# Design review: a nanobody against a bacterial HPt domain-containing protein

The starting design is a 124-residue nanobody whose three CDR loops sit across the helices, a strand and the N-terminus of a bacterial HPt domain-containing protein.

Target: MSLEKIIVNIDPDLEELIPGFLENRIKDIEILKNAAGQGDLAALKSVGHSLKGVGGGYGFAKITELGAGIEASAIINDMERINQLISDLTDYLQSIEVKYQ

Starting design: QVQLQESGGGLVQAGGSLRLSCTTSGRPVSTLNMSWFRQAPGEEREFVGAIYAVDGSTYYADSVKGRFTISRDNAKNTFYLQMNSLKTEDTAVYYCAAANVGTRVDRPEKMQYWGQGTQVTVSS

The two are predicted to dock like this:
């Protein structure tokens, strides 16, 4: 049986770009986990800022939201919140199904 | 660009075990949602189980839960299906399949890359 999915509707003009975009988010998660494990707040801020900037451009509002949360939490050194947000991003990427109109 | 090659199929007695391998080239296995499907003669391809790229979590069809285990070895770029307690109804051609992140793992029509299949025959 299939898992429940979050449907993300994306402009079909972007279809060829989406696989690479999402693959890069897997790399971002690895960077975030390493940075969180090392307490590297600068790296957390930087990747969070980047996620905030790119999510909306591709139609992934949740990625923008999570990026903003990571950046904001890194600014105040809230590591518990950062780890939760990294987990939320991971769960989101596992849960989505992208559809093109 | 992505190529998938299954191996490990064969003839086995009911109650026995087999391990299938799917060697992946062209992309790291860690960047793909990877699924096993199977097809008995005259039937449509049936979902068996999958591993998600993003977190390595696994998901199984009800018919194989507790008997089959999926894993991957990123260093060898290989995706596995360990089949235990095999039954005659497990007889099928087993296919390795892959899809990009953001694709359902349990629908054959959504898979983007397919292996050639390997026969598993479970005799009573």
């Amino acid at each position: 049986m299939s898992l429940e999915k979050i449907i993300v509707n994306i402009d079909p003009d972007l279809e060829e770009l989406i696989p690479g975009f999402l693959e890069n988010r897997i790399k971002d998660i690895e960077i975030l986990k390493n940075a969180a494990g090392q307490g590297d707040l600068a790296a957390l801020k930087s990747v969070g800022h980047s996620l905030k900037g790119v999510g909306g451009g591709y139609g992934f509002a949740k990625i923008t939201e999570l990026g903003a949360g990571i950046e904001a939490s890194a600014i105040i050194n809230d590591m518990e919140r950062i780890n939760q947000l990294i987990s939320d991003l991971t769960d989101y990427l596992q849960s989505i199904e992208v559809k093109y109109q | 660009q992505v190529q998938l090659q299954e191996s490990g199929g064969g003839l086995v007695q009911a109650g026995g075990s087999l391990r299938l391998s799917c060697t992946t080239s062209g992309r790291p296995v860690s960047t793909l949602n990877m699924s096993w499907f199977r097809q008995a003669p005259g039937e449509e391809r049936e979902f068996v189980g999958a591993i998600y790229a993003v977190d390595g979590s696994t998901y199984y069809a009800d018919s194989v839960k507790g008997r089959f285990t999926i894993s991957r070895d990123n260093a060898k770029n290989t995706f596995y299906l360990q089949m235990n307690s095999l039954k005659t109804e497990d007889t099928a051609v087993y296919y390795c399949a892959a899809a990009n992140v953001g694709t359902r793992v349990d629908r054959p029509e959504k898979m983007q890359y397919w292996g050639q299949g390997t026969q598993v025959t479970v005799s009573s």

CDR1 meets target Glu23, and CDR2 spans from target Ile26 and Gln94 to the N-terminus. CDR3 covers target Pro19 and Leu22 and follows the strand at Glu97 and Val98. Numbering is sequential along each chain, not by an antibody scheme.

All structures and binding effects here are computed, not measured. Each candidate is built on and compared with the reference, the best design so far.

## 1. Y52R

Binder Tyr52 rests against target Leu3 and Gln94. Y52R leaves the predicted hold on the target far looser than the reference's. No reliable pose emerges, suggesting that a flexible, charged chain poorly replaces the ring.

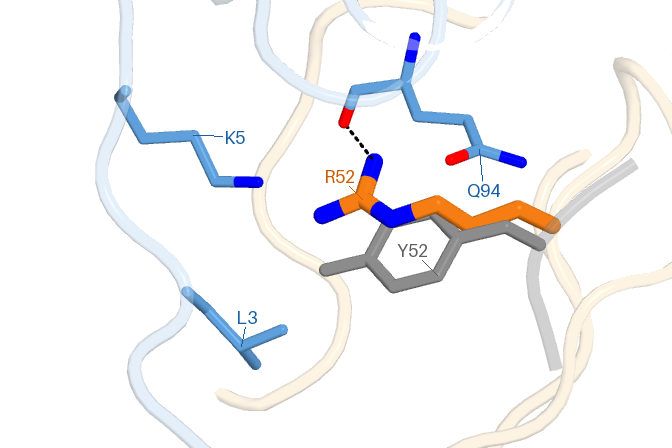
Y52R, with the old side chain in gray, the new in orange, and target Leu3, Lys5 and Gln94 in blue. The close-ups each come from a single predicted structure, whose polar contacts are dashed; the text follows the consensus of the predictions, so the two can differ.

## 2. S30R+S57D+V101D

Binder Ser30 and Ser57 graze target Ile26 and Gln94 respectively, while Val101 sits on target Leu22 and Ile26. With these substitutions, predicted affinity falls sharply. The pose is uncertain; burying aspartate against hydrophobic residues is a plausible cause, though not isolated.

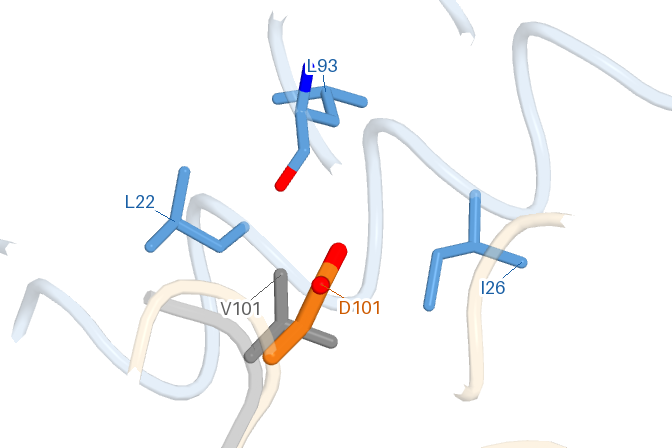
V101D laid onto the reference pose, with target Leu22, Ile26 and Leu93.

## 3. R104W

Binder Arg104 hydrogen-bonds to target Ser2 and lies along Lys5 and Glu97. The binder bearing R104W is predicted to engage far less tightly than the reference. Its placement is unresolved, perhaps because a bulky ring suits this charged patch poorly.

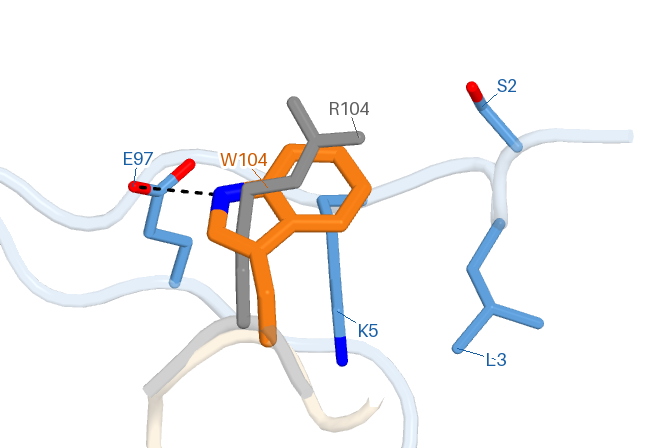
R104W with target Ser2, Leu3, Lys5 and Glu97.

## 4. V54Y

Binder Val54 nestles among target Ile26, Thr90, Leu93 and Gln94. V54Y leaves the modelled hold much looser. No dependable pose results, and tyrosine is probably too large for this space between helices.

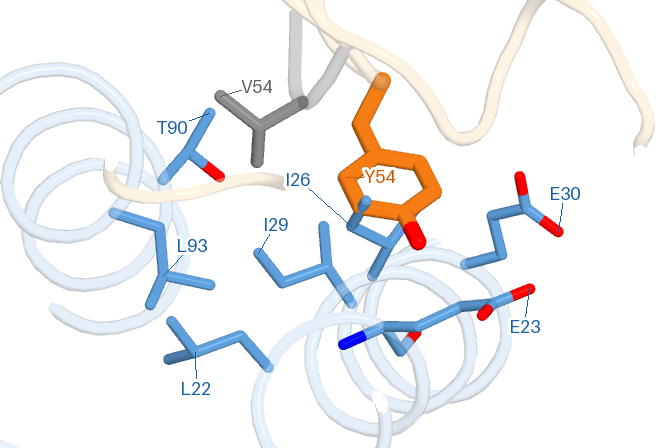
V54Y laid onto the reference pose, with target Ile26, Ile29, Thr90 and Leu93.

## 5. V54L+Y59I+R104Y

Binder Val54 sits between the helices, Tyr59 covers the target's N-terminus, and Arg104 meets target Ser2, Lys5 and Glu97. When you replace all three, predicted affinity drops steeply. The binding geometry is unclear, and no single substitution can be blamed.

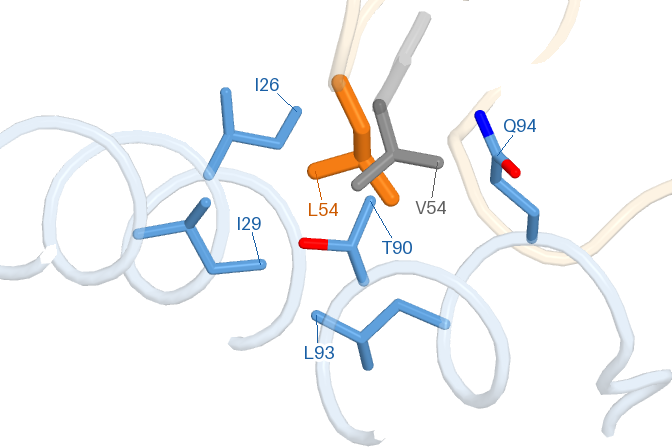
V54L with target Ile26, Ile29, Thr90, Leu93 and Gln94.

## 6. R27H+V101I+G102V

Binder Arg27 forms a salt bridge with target Glu23, Val101 contacts target Leu22 and Ile26, and Gly102 shares a backbone hydrogen bond with target Val98. This candidate is predicted to engage far less tightly. It has no settled pose; a weakened salt bridge or crowding beside the strand could contribute.

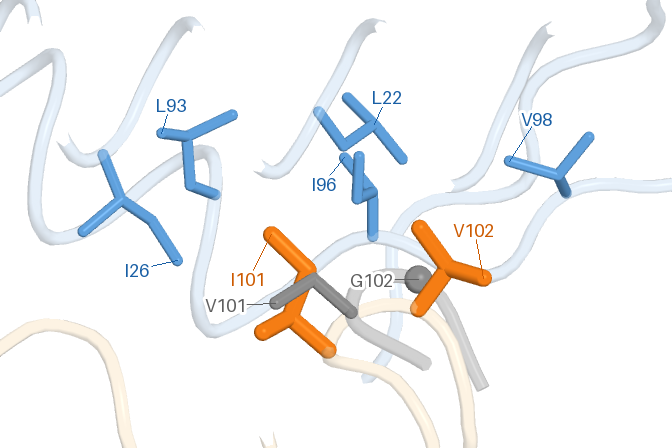
G102V and V101I with target Leu22, Ile26, Ile96 and Val98.

## 7. R107S

Binder Arg107 only brushes target Ser2. R107S leaves the predicted hold about as it was and is not carried forward. Serine makes no lasting contact, so the arginine seems to contribute little in this design.

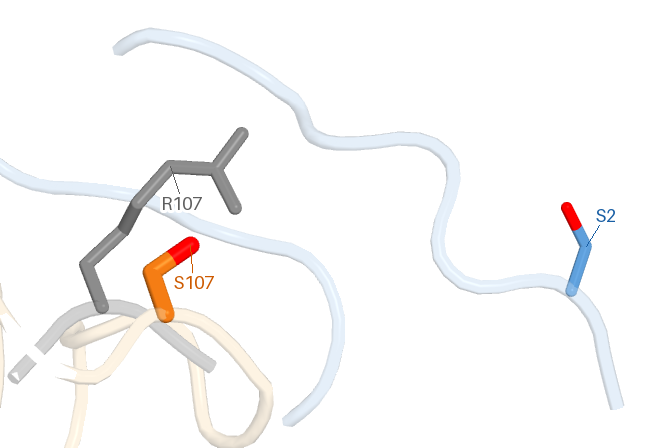
R107S with target Ser2.

## 8. Y59F

Binder Tyr59 lies over target Met1, Ser2 and Leu3, hydrogen-bonding to the backbone of the first two. When you put Y59F into the binder, predicted affinity falls. The pose becomes uncertain. Phenylalanine lacks only the hydroxyl, which suggests that this group helps position the starting design.

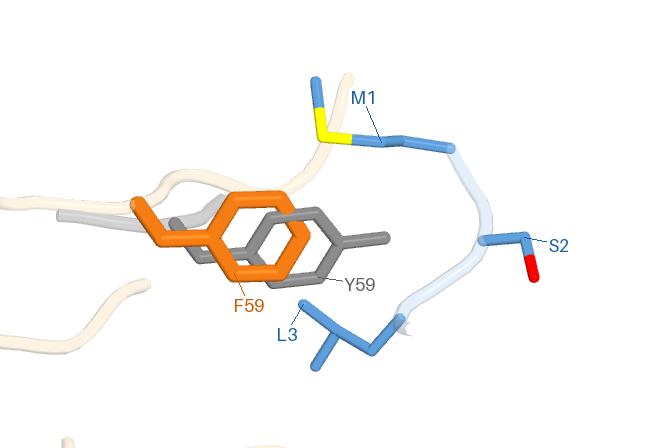
Y59F with target Met1, Ser2 and Leu3.

## 9. D55G

Binder Asp55 touches target Thr90, close to the similarly charged target Asp91. The binder bearing D55G is predicted to engage more tightly and becomes the reference.

Gly55 only skims target Thr90 and Gln94, while binder Val54 trades its packing against Gln94 for a backbone hydrogen bond to it. Relief of charge repulsion is a likely reason, and glycine's flexibility may also let the loop settle.

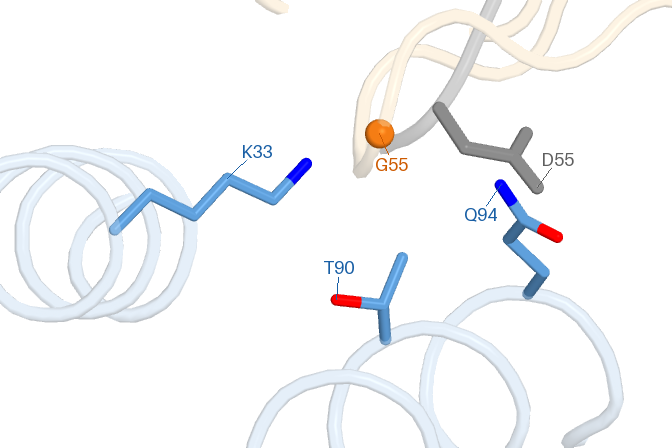
D55G with target Lys33, Thr90 and Gln94.

## 10. S57W+G102V+D106R

In the new reference, binder Ser57 hydrogen-bonds to target Gln94, Gly102 pairs with target Val98, and Asp106 touches target Leu3. These substitutions leave the computed hold far looser. No clear pose remains; added bulk or the charge reversal could be responsible.

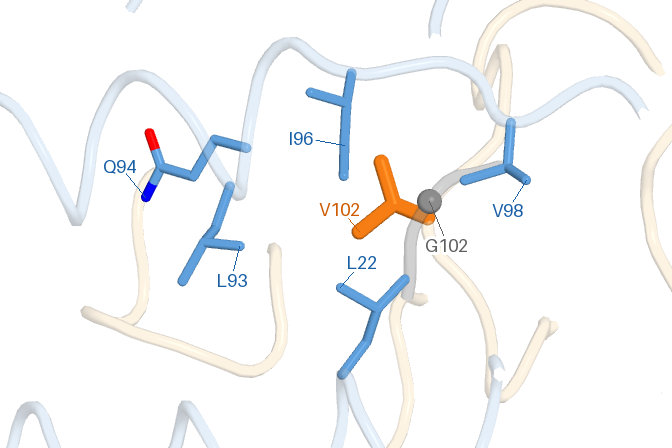
G102V laid onto the reference pose, with target Leu22, Ile96 and Val98.

## 11. A53W

Binder Ala53 lightly touches target Ile26. When you introduce A53W, expected affinity falls sharply. The binder cannot be placed reliably, probably because there is too little room for an indole against the helix.

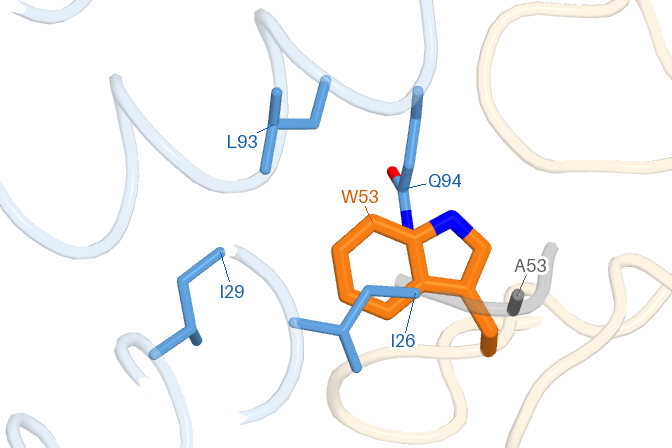
A53W with target Ile26, Ile29, Leu93 and Gln94.

## 12. G56L+G102I+R104S

Binder Gly56 grazes target Gln94, and Gly102 bonds to target Val98. Binder Arg104 lies against target Glu97 and the similarly charged Lys5. This candidate is predicted to engage much less tightly. Its pose is unresolved. Branching at position 102 may obstruct backbone pairing, but the other substitutions cloud that reading.

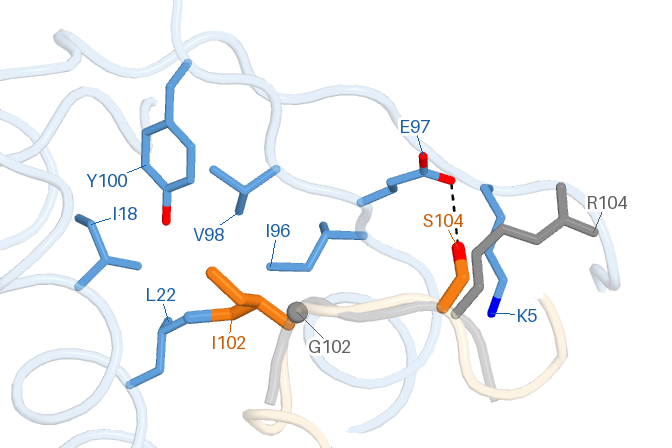
G102I and R104S with target Lys5, Leu22, Glu97 and Val98.

## 13. Y52W+T58I+R104S

Binder Tyr52 rests on target Gln94, Thr58 brushes target Met1, and Arg104 lies against target Lys5 and Glu97. Y52W+T58I+R104S leaves the predicted hold tighter, and all three join D55G in the reference.

Trp52 contacts target Leu3 and Gln94 and hydrogen-bonds to the Gln94 backbone. Ser104 touches target Lys5 and hydrogen-bonds to Glu97, while Ile58 makes no steady contact. Binder Ala53 and Val101 gain packing against target Ile26, and binder Arg107 gains a salt bridge to Glu97.

The indole's broad face and NH donor may help, as may removing a positive charge beside Lys5, but their shares cannot be separated.

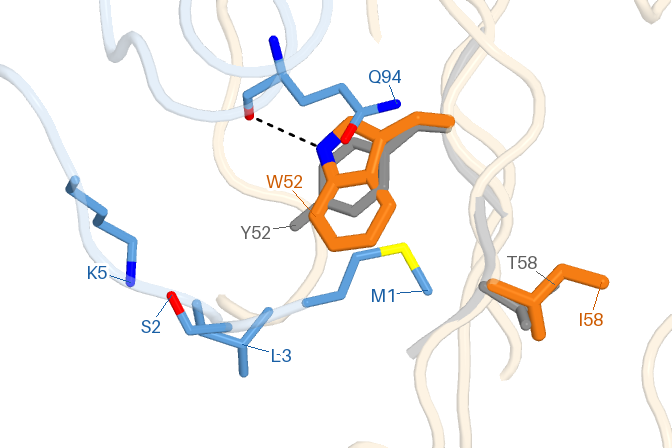
Y52W and T58I with target Met1, Leu3 and Gln94.

## 14. I58L

Binder Ile58 has no persistent target contact. When you put I58L into the binder, predicted affinity falls. Leucine has none either, though binder Tyr59 gains a hydrogen bond to the target Met1 backbone and Ser104 loses its packing against target Lys5. These contacts do not clearly explain the decline.

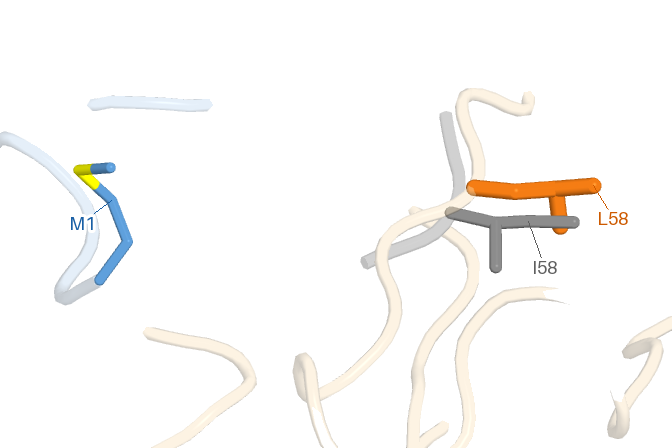
I58L with target Met1.

## 15. G102M

Binder Gly102 pairs backbone to backbone with target Val98. The binder bearing G102M is predicted to engage far less tightly. No trustworthy pose emerges. This lone substitution suggests that the approach to the strand needs glycine's small size or backbone freedom, consistent with the valine and isoleucine candidates.

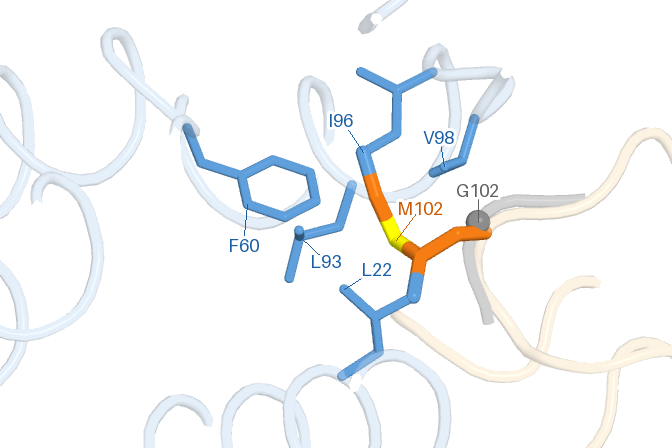
G102M with target Leu22, Phe60, Ile96 and Val98.

## 16. W52H+I58L+D106W

Binder Trp52 engages target Leu3 and Gln94, while Ile58 has no steady partner. Binder Asp106 touches target Leu3 and forms a salt bridge with Lys5. These substitutions leave the modelled hold far looser.

His52 keeps only the packing against Gln94, and Trp106 touches Leu3 without the salt bridge. Binder Ala53 and Val101 lose their packing against target Ile26, as Ser104 does against Lys5. These losses probably add to the cost of I58L alone.

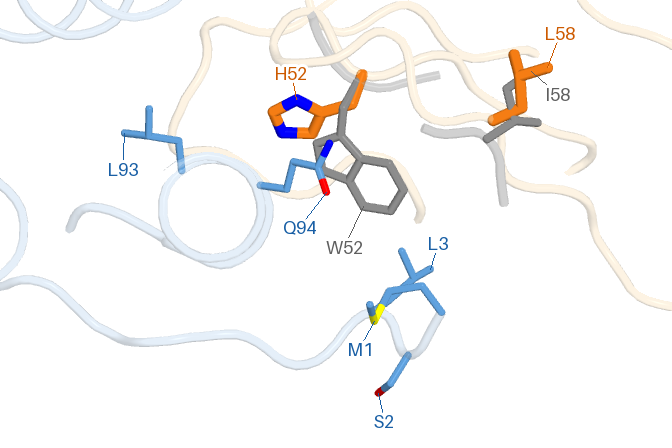
W52H and I58L with target Met1, Leu3, Leu93 and Gln94.

## 17. A53L+S57M+N100W

Binder Ala53 meets target Ile26, Ser57 hydrogen-bonds to target Gln94, and Asn100 rests on target Pro19. With all three replaced, predicted affinity drops steeply. The pose is doubtful. Every side chain grows and the serine hydroxyl disappears, so crowding and a lost hydrogen bond are both plausible.

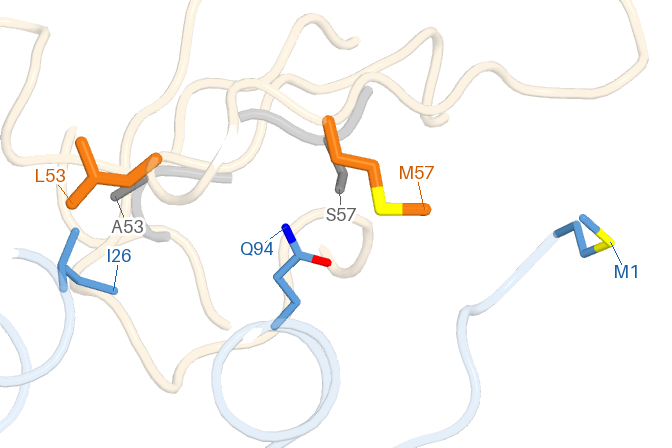
S57M and A53L with target Met1, Ile26 and Gln94.

## 18. V54Q

Binder Val54 contacts target Ile26, Ile29, Thr90 and Leu93, and its backbone hydrogen-bonds to Gln94. The binder bearing V54Q is predicted to engage far less tightly. It finds no convincing pose; like tyrosine, glutamine probably brings too much length and polarity to this largely hydrophobic site.

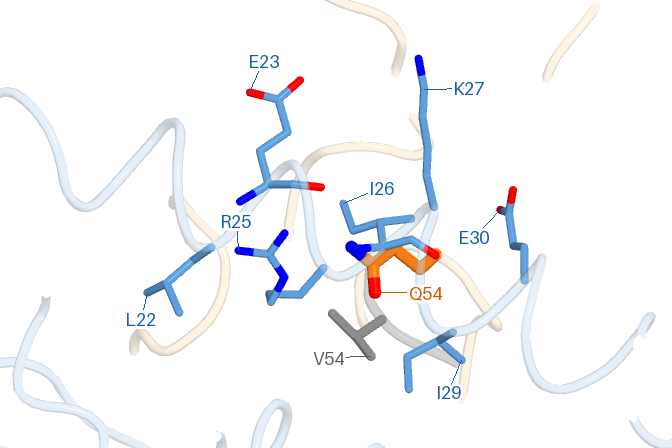
V54Q laid onto the reference pose, with target Leu22, Ile26, Ile29 and Glu30.

## The final design and what the target wants

The best design is candidate 13, carrying Y52W+D55G+T58I+R104S. It is predicted to bind far more tightly than the start, with moderate confidence in the modelled interface.

Final design: QVQLQESGGGLVQAGGSLRLSCTTSGRPVSTLNMSWFRQAPGEEREFVGAIWAVGGSIYYADSVKGRFTISRDNAKNTFYLQMNSLKTEDTAVYYCAAANVGTSVDRPEKMQYWGQGTQVTVSS

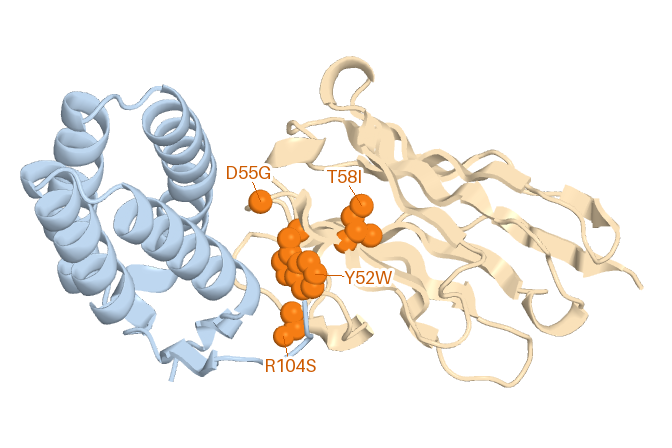
The final complex, with the target pale blue, the binder pale orange, and side chains that differ from the start as orange spheres.

The predictions favor compact hydrophobic side chains against the helices: binder Ala53, Val54 and Val101 gather around target Ile26. They favor a large aromatic at binder position 52, reaching target Leu3 and Gln94, with Ser57 hydrogen-bonding alongside. Glycine is preferred at 102, where the backbone meets target Val98, and over aspartate at 55. Tyrosine fares better than phenylalanine at 59, although its initial hydrogen bonds are absent from the final model. Isoleucine fares better than leucine at 58, for unclear reasons.

Around this core, the models favor complementary polar groups. Binder Arg27 pairs with target Glu23, binder Asp106 with target Lys5, and binder Ser104, Arg107 and Lys110 with target Glu97.

The predictions argue against bulky residues at binder positions 53, 54, 102 and 104, arginine at 52, and polar groups in the hydrophobic patch. Like charges beside target Asp91 or Lys5 also appear best avoided, though the evidence at Lys5 comes only from combined substitutions.